# Side-chain preferences of a nanobody against NlpD

The site on lipoprotein NlpD from Limimaricola cinnabarinus mixes hydrophobic side chains with acidic and basic ones across several strands and loops. A binder must cover the nonpolar surface without depriving the neighboring charges of water or hydrogen-bonding partners. The binder here is a 126-residue nanobody, and all structures and binding effects below are computed, not measured.

Target: MKAAAAGTVAAITTNTEGIQIVVIRHPDELLTVYTHVVDLAVERGASVSKGQTIGKVKAGSPSLLHFEVRKGMESQDPTNYLP

Starting nanobody: QVQLQESGGGLVAAGGSLRLSCAASGNDSKPVLMGWYRQAPGKERELVASIFSDGYTRYADSVKGRFTISRDNAKNTVYLAMASLKPEDTAVYYCAALGFELPPYDKYIVRGYVYWGQGTQVTVSS

Co-folded model of the target and the binder:
């Protein structure tokens, strides 16, 4: 699982099911959200480059289903932000 | 589910100050982003200020230099210190939080959810 763009790791959190979520903050209030991350390769506060490894996708899950884009608190269509 | 408890609204004279508080509770994921929106009568709801769990803040241009947002991550509580209040700041102020949790019908997909408080009235008299 790789960062979609350069940014800052704003949060790493784990839900009660043990699922890790990484939130990366980008310019212009944009957020990218990566779910089901295992074997984390980044820490909160780290700077990341586009394509930098964040960790691995937990087996049995498509990586696209674990990817959100937001502008602040508003959900966005991720296809507008993918190559 | 995340529940938001707001406090601190009221009536204040122009030039005065208020401090709003909003505590997030629940056994789901901790909110990544918390903030305040406001809605005056006949206007659309607008962002006032927001703060990430890492301390990064954003403000509407209309409140920069007058309002300060802060956060206590241990208590999942966000504060809005409002100074130099103007009559145009009169609105219902809503706490909002972005958290991530499993929906009840899908054990594999974690989704972001925005939670809203009930709102607190701030009235600034001239």

Numbering is sequential along each chain and follows no antibody scheme. Each design mutates the parent sequence, the best nanobody up to that point.

## Around the target's Met73 and Glu68

Gly35Ile with Ala97Leu is predicted to weaken affinity. In the parent sequence, these small CDR1 and CDR3 residues only graze the target's Met73. The mutant has no reliable binding pose, so crowding by either larger side chain is only a possible explanation.

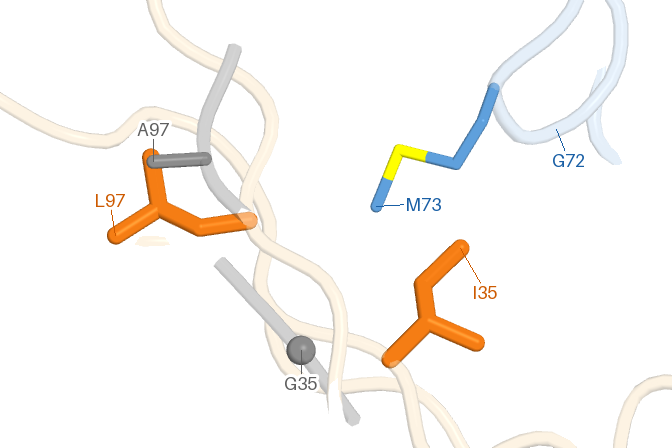
Gly35Ile and Ala97Leu beside target Gly72 and Met73, with old side chains in gray, new ones in orange and target residues in blue. The close-ups each come from a single predicted structure, whose polar contacts are dashed; the text counts only contacts that most of the models share.

In silico, Arg111Tyr in CDR3 should leave affinity about the same. Both side chains make only marginal contact with the target's Glu68, which suggests that the arginine's charge contributes little.

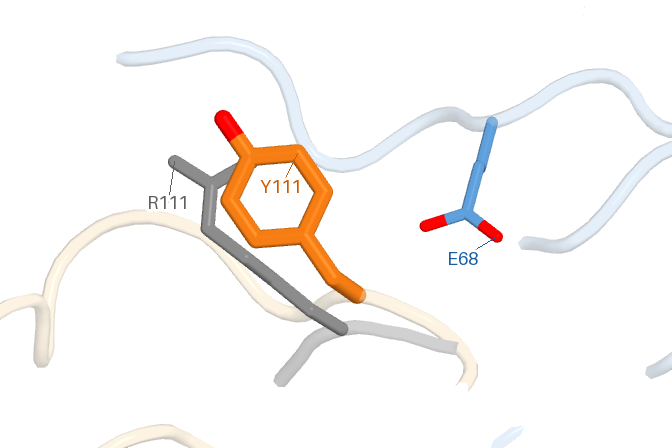
Arg111Tyr near target Glu68.

Once Val114Ile is introduced in CDR3, the modelled binding is neither clearly tighter nor weaker. Isoleucine keeps the contact with target Met73 and reaches Glu74. Elsewhere, binder Ser29 gains a hydrogen bond to the target's Thr14 backbone, while packing against target Gly72 and Glu29 is reduced.

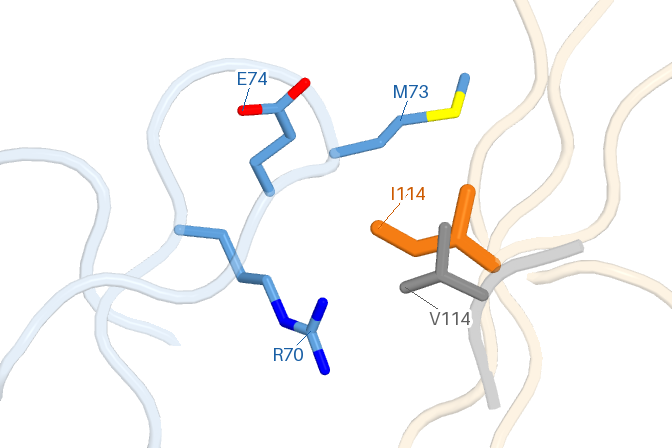
Val114Ile with target Arg70, Met73 and Glu74.

The binder bearing Arg58Tyr, Leu98Glu and Val114Phe is expected to engage the target far less tightly than the parent sequence. The mutations remove a CDR2 salt bridge to target Glu29, put a charge where leucine lay against target Arg70, and add bulk beside target Met73. No dependable pose emerges, and their effects cannot be separated.

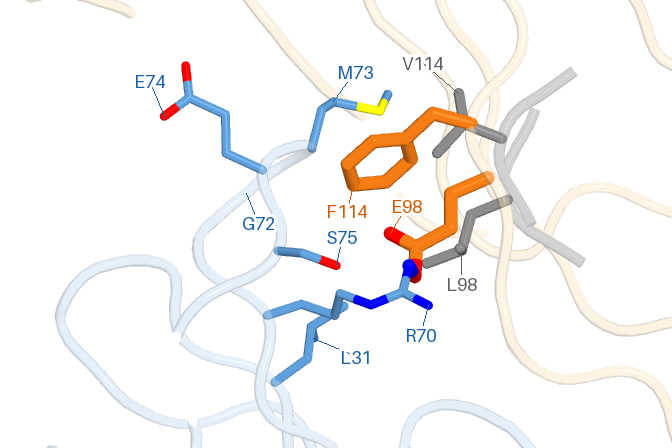
Leu98Glu and Val114Phe among target residues including Leu31, Arg70 and Met73.

## The Arg25 patch and the surrounding CDR contacts

For Tyr56Arg with Leu102Met, the computed effect is inconsequential. In CDR2, arginine retains the tyrosine's contact with target Arg25 but brings like charges together. In CDR3, methionine keeps target Ile19 and trades Glu17 for Thr35 and His36. The mutations may each be mild, or may offset one another.

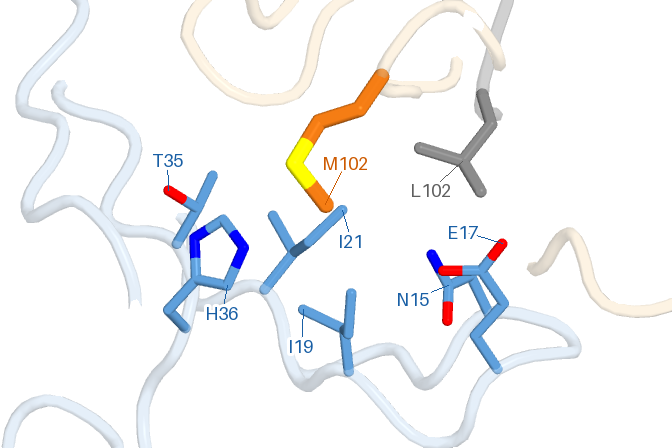
Leu102Met with target Glu17, Ile19, Thr35 and His36.

Relative to the parent sequence, Leu33Gly with Gly112Phe is predicted to disfavor complex formation. The first removes the CDR1 side chain covering target Gly72 and Met73. The second adds a ring where the CDR3 backbone hydrogen-bonds to target Glu68 and Arg70. Either could be disruptive, but the model gives no trustworthy pose to examine.

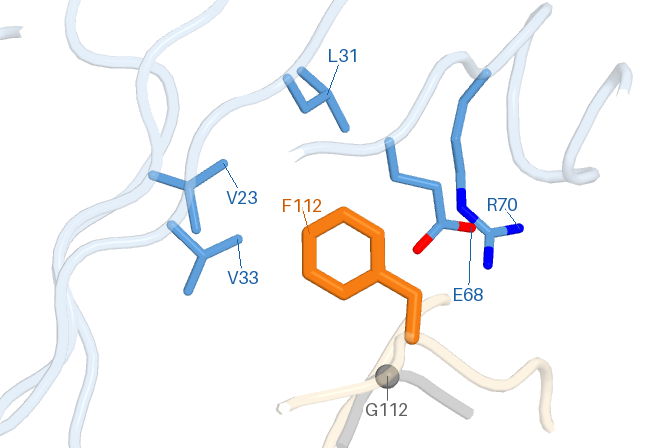
Gly112Phe near target Val33, Glu68 and Arg70.

Phe52Ala with Arg111Glu weakens the predicted affinity. Alanine removes a CDR2 ring that rests on target Ala10, Arg25 and Leu31, and glutamate places an acid near target Glu68. The placement of this mutant is uncertain. Lost packing and charge repulsion are both plausible causes.

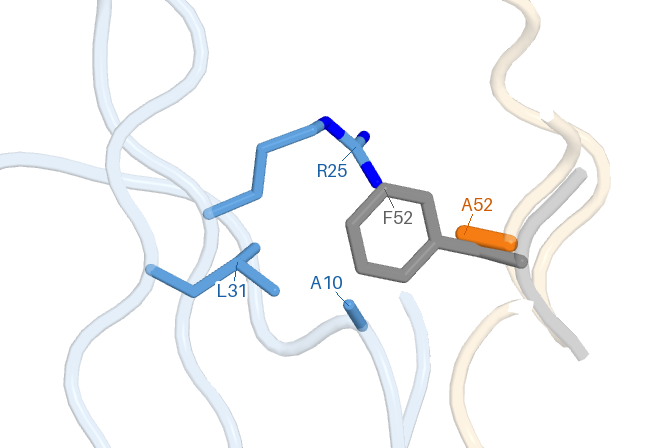
Phe52Ala with target Ala10, Arg25 and Leu31.

By calculation, Phe52Tyr should raise affinity, and this design becomes the parent sequence. The ring stays against target Arg25 and Leu31 and exchanges its Ala10 contact for Glu29, to which it also hydrogen-bonds. Binder Arg58 stops packing against Glu29 but keeps its salt bridge. Tyrosine probably suits this spot because it supplies both a nonpolar face and a hydroxyl donor for the carboxylate.

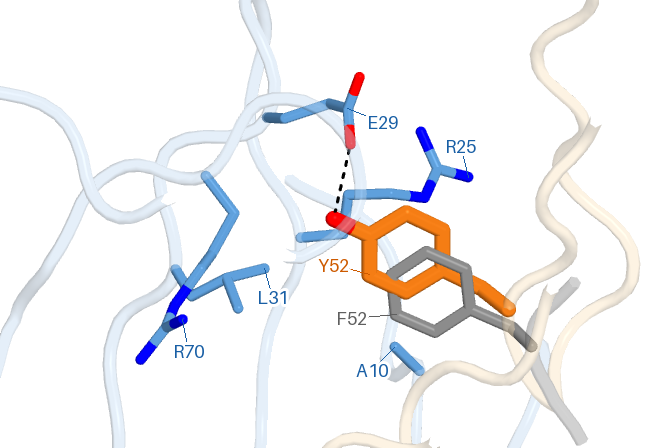
Phe52Tyr with target Ala10, Arg25, Glu29 and Leu31.

With Arg58Ile and Tyr108Asn in place, the nanobody is predicted to bind about as well as before. Isoleucine replaces the salt bridge to target Glu29 with simple packing, and asparagine in CDR3 keeps target Pro62 but loses Ser61. A new salt bridge from binder Lys107 to target Glu17 may compensate.

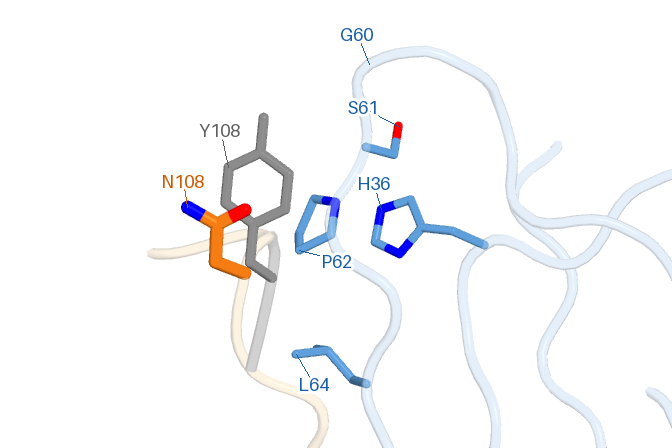
Tyr108Asn beside target Ser61, Pro62 and Leu64.

The binder carrying Leu33Tyr engages the target less tightly in the model than the parent sequence does. Tyrosine covers the same target residues, Gly72 and Met73, while framework Leu47 loses touch with Gly72 and a few contacts form elsewhere. These changes do not clearly explain the loss, although a rigid ring may fit this loop less well than an aliphatic chain.

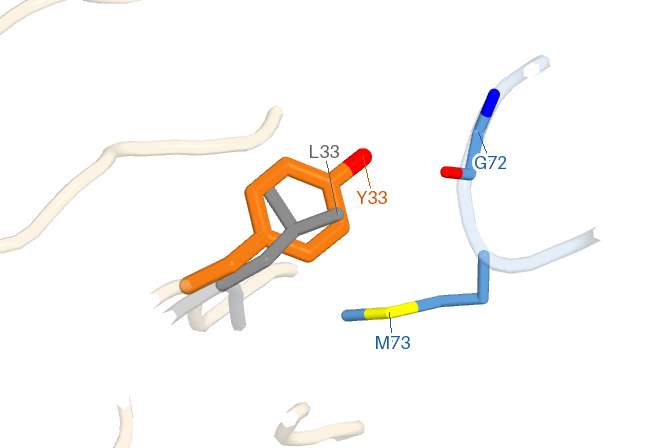
Leu33Tyr against target Gly72 and Met73.

The computed effect of Phe100Tyr in CDR3 is negligible. The ring keeps target Val23, Val33 and Glu68, exchanges Leu31 for Ile21, and adds a hydrogen bond to Glu68. Binder Leu47 again loses target Gly72. The new bond may only repay the cost of taking the hydroxyl out of water.

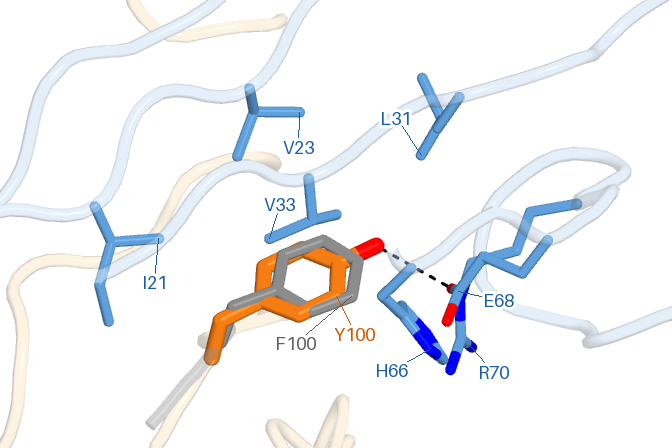
Phe100Tyr with target Ile21, Val23, Leu31, Val33 and Glu68.

## The Ala10 strand and the rest of the binding face

Compared with the parent sequence, Ser53Gln with Ile109Val is predicted to favor complex formation, and both mutations are carried forward. In CDR2, serine hydrogen-bonds to the target's Ala10 backbone. Glutamine pairs with Ala10 through its own backbone, lies against target Ala11 and Arg44, and hydrogen-bonds to Arg44 and the Ile12 backbone. Binder Lys30 and Glu101 also gain hydrogen bonds to target Thr13 and Thr16, respectively. Position 109 has no persistent target contact before or after, so the longer reach of glutamine is the likelier cause, though it is not tested alone.

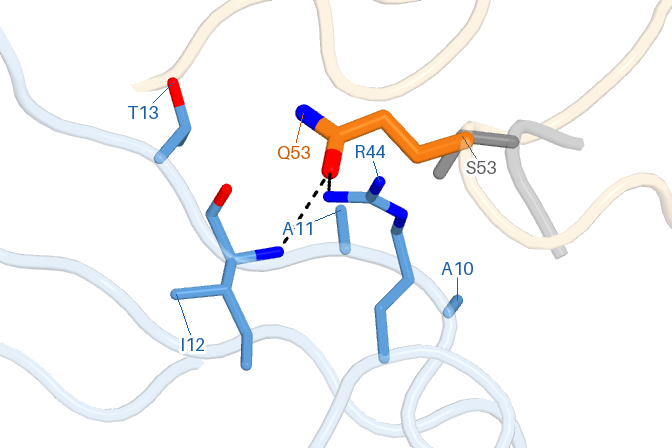
Ser53Gln with target Ala10, Ala11, Ile12 and Arg44.

Tyr108Leu with Gly112Asp lowers the expected affinity. Leucine keeps target Pro62 but gives up Leu64. Where glycine now only brushes target Glu68 and Arg70, aspartate forms a salt bridge to Arg70 but also sits close to the like charge of Glu68. That repulsion may outweigh the bridge, and binder Glu101 loses target Thr16 as well.

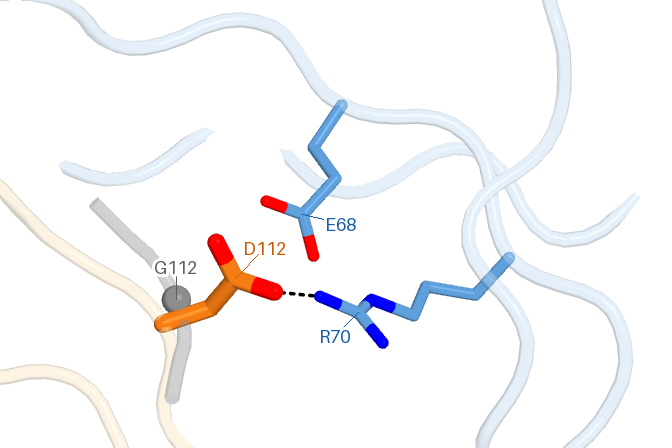
Gly112Asp with target Glu68 and Arg70.

In silico, Gly35Arg with Val114Leu should reduce affinity. Arginine makes fuller contact with target Met73 than glycine does, and leucine keeps valine's contact with it. However, the pose shifts: binder Leu33 leaves target Gly72 and Met73, and binder Lys30 loses its bond to target Thr13. Added bulk here seems to displace existing contacts.

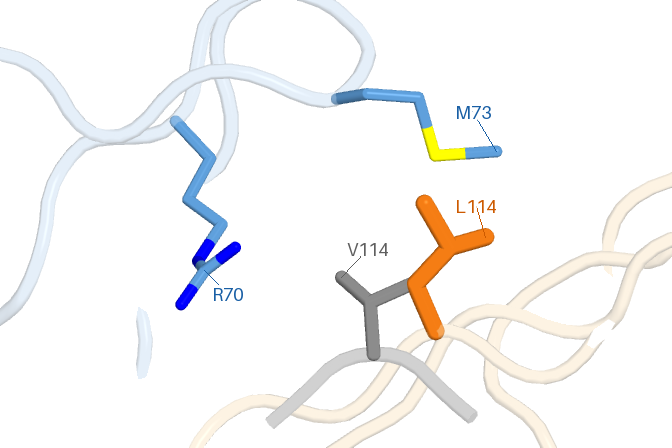
Val114Leu beside target Arg70 and Met73.

Once Leu33Met, Tyr56Trp and Phe100Tyr are introduced, the nanobody is predicted to bind more tightly, and all three enter the parent sequence. Methionine keeps target Gly72 and Met73, tryptophan extends from target Arg25 to Glu29, and tyrosine adds its hydrogen bond to target Glu68. Binder Leu47 regains target Gly72, and binder Tyr52 re-forms a bond to Glu29 that had lapsed. Phe100Tyr alone is neutral in an earlier background, so the flexible methionine, the broader ring or the combination may account for the gain.

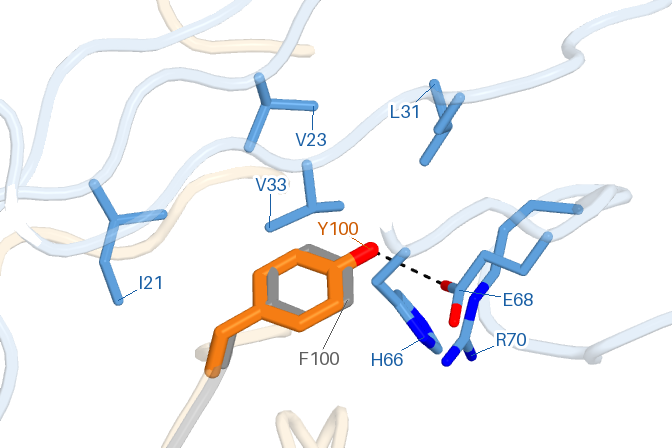
Phe100Tyr with target Val23, Val33 and Glu68.

The binder with Trp56Gln and Val110Gln is expected to hold the target far less tightly than the parent sequence. Gln56 keeps target Arg25 but loses Glu29, while Gln110 in CDR3 keeps target Thr35 and trades His66 for Ile21. Hydrogen bonds from binder Lys30 to target Thr13 and from framework Tyr37 to target Met73 disappear. Losing the large ring and placing an amide against isoleucine could both contribute.

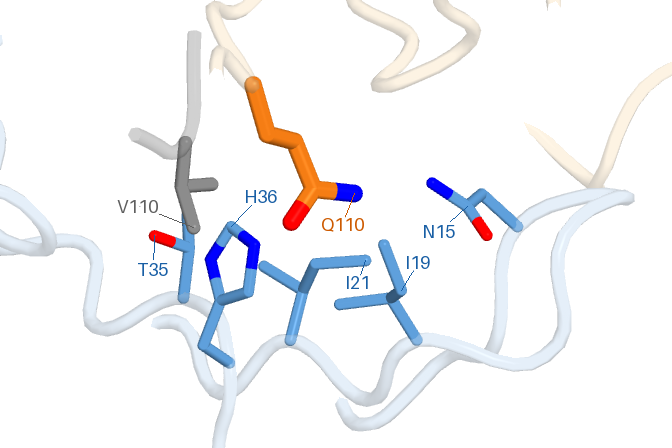
Val110Gln near target Ile21 and Thr35, with the old binder superimposed on the new pose.

For Gln53Ser with Leu102Pro, the computed effect is strongly detrimental. Serine retains only target Ala11, losing the Arg44 contact and the bonds to Ala10 and Ile12. Proline rests on target Glu17, one of several residues that leucine lightly touches. The pose moves, and the same bonds from binder Lys30 and Tyr37 are lost. Serine is present in earlier parent sequences, so the size of the drop may also reflect proline constraining CDR3.

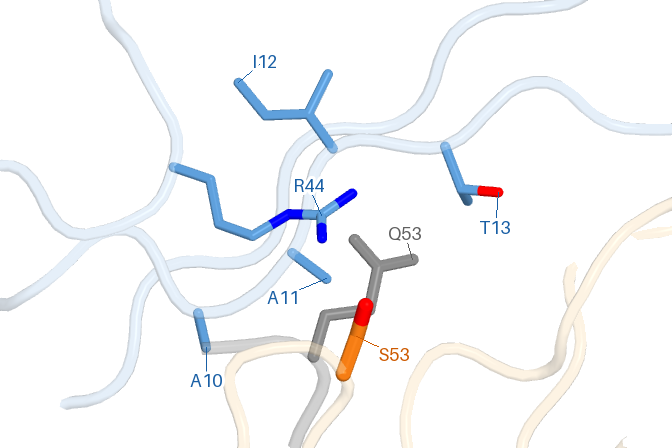
Gln53Ser with target Ala10, Ala11, Ile12 and Arg44.

Relative to the parent sequence, Gln53Gly with Tyr100Phe is predicted to disfavor binding. Glycine replaces the glutamine's network with a backbone hydrogen bond to target Arg44. Phenylalanine gains target Leu31 but cannot hydrogen-bond to Glu68, and the binder's bonds to target Thr13 and Thr16 are lost. Because the two rings perform alike in the earlier single mutation, position 53 is the likelier cause.

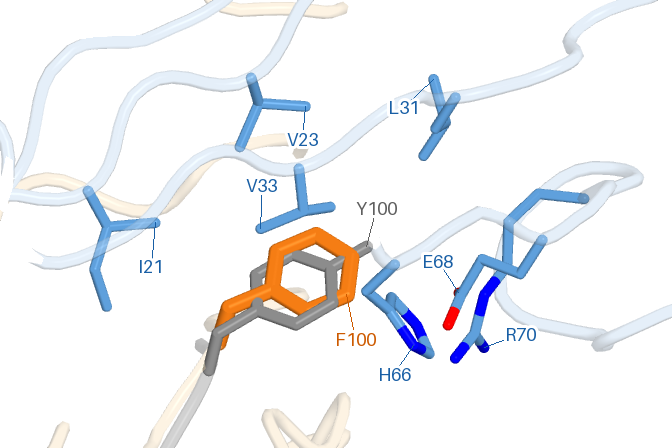
Tyr100Phe with target Val23, Leu31, Val33 and Glu68.

## The interface as a whole

The best design carries Leu33Met, Phe52Tyr, Ser53Gln, Tyr56Trp, Phe100Tyr and Ile109Val. It is predicted to bind far better than the starting nanobody, and its interface is modelled with confidence.

Final nanobody: QVQLQESGGGLVAAGGSLRLSCAASGNDSKPVMMGWYRQAPGKERELVASIYQDGWTRYADSVKGRFTISRDNAKNTVYLAMASLKPEDTAVYYCAALGYELPPYDKYVVRGYVYWGQGTQVTVSS

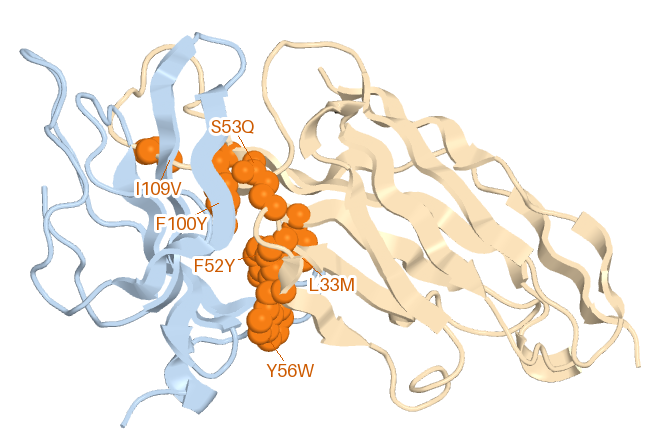
The final complex, with the target in pale blue, the binder in pale orange and side chains that differ from the start as orange spheres.

The predictions favor aromatic rings with polar groups where the target's nonpolar surface meets its charges. The clearest case is binder Tyr52, which covers target Arg25 and Leu31 and bonds to Glu29. Beside it, Trp56 spans Arg25 and Glu29, while binder Asp54 and Arg58 supply their respective counter-charges. At binder position 100, either phenylalanine or tyrosine covers target Val23 and Val33.

On evidence from combined mutations, the target's Ala10 to Ile12 strand favors the long, polar glutamine at binder position 53. The target's Gly72 and Met73 suit methionine or leucine at binder position 33, with valine or isoleucine at 114. The favored design also keeps nonpolar Leu98 against target Arg70 and Val110 against target Thr35 and His66.

The predictions argue against tyrosine at binder position 33. More tentatively, since these mutations occur only in combination, they disfavor enlarging binder Gly35, Ala97 or Gly112, placing acids near target Glu68, removing the ring at 52, shortening Gln53, and introducing proline at 102 or glutamine at 110.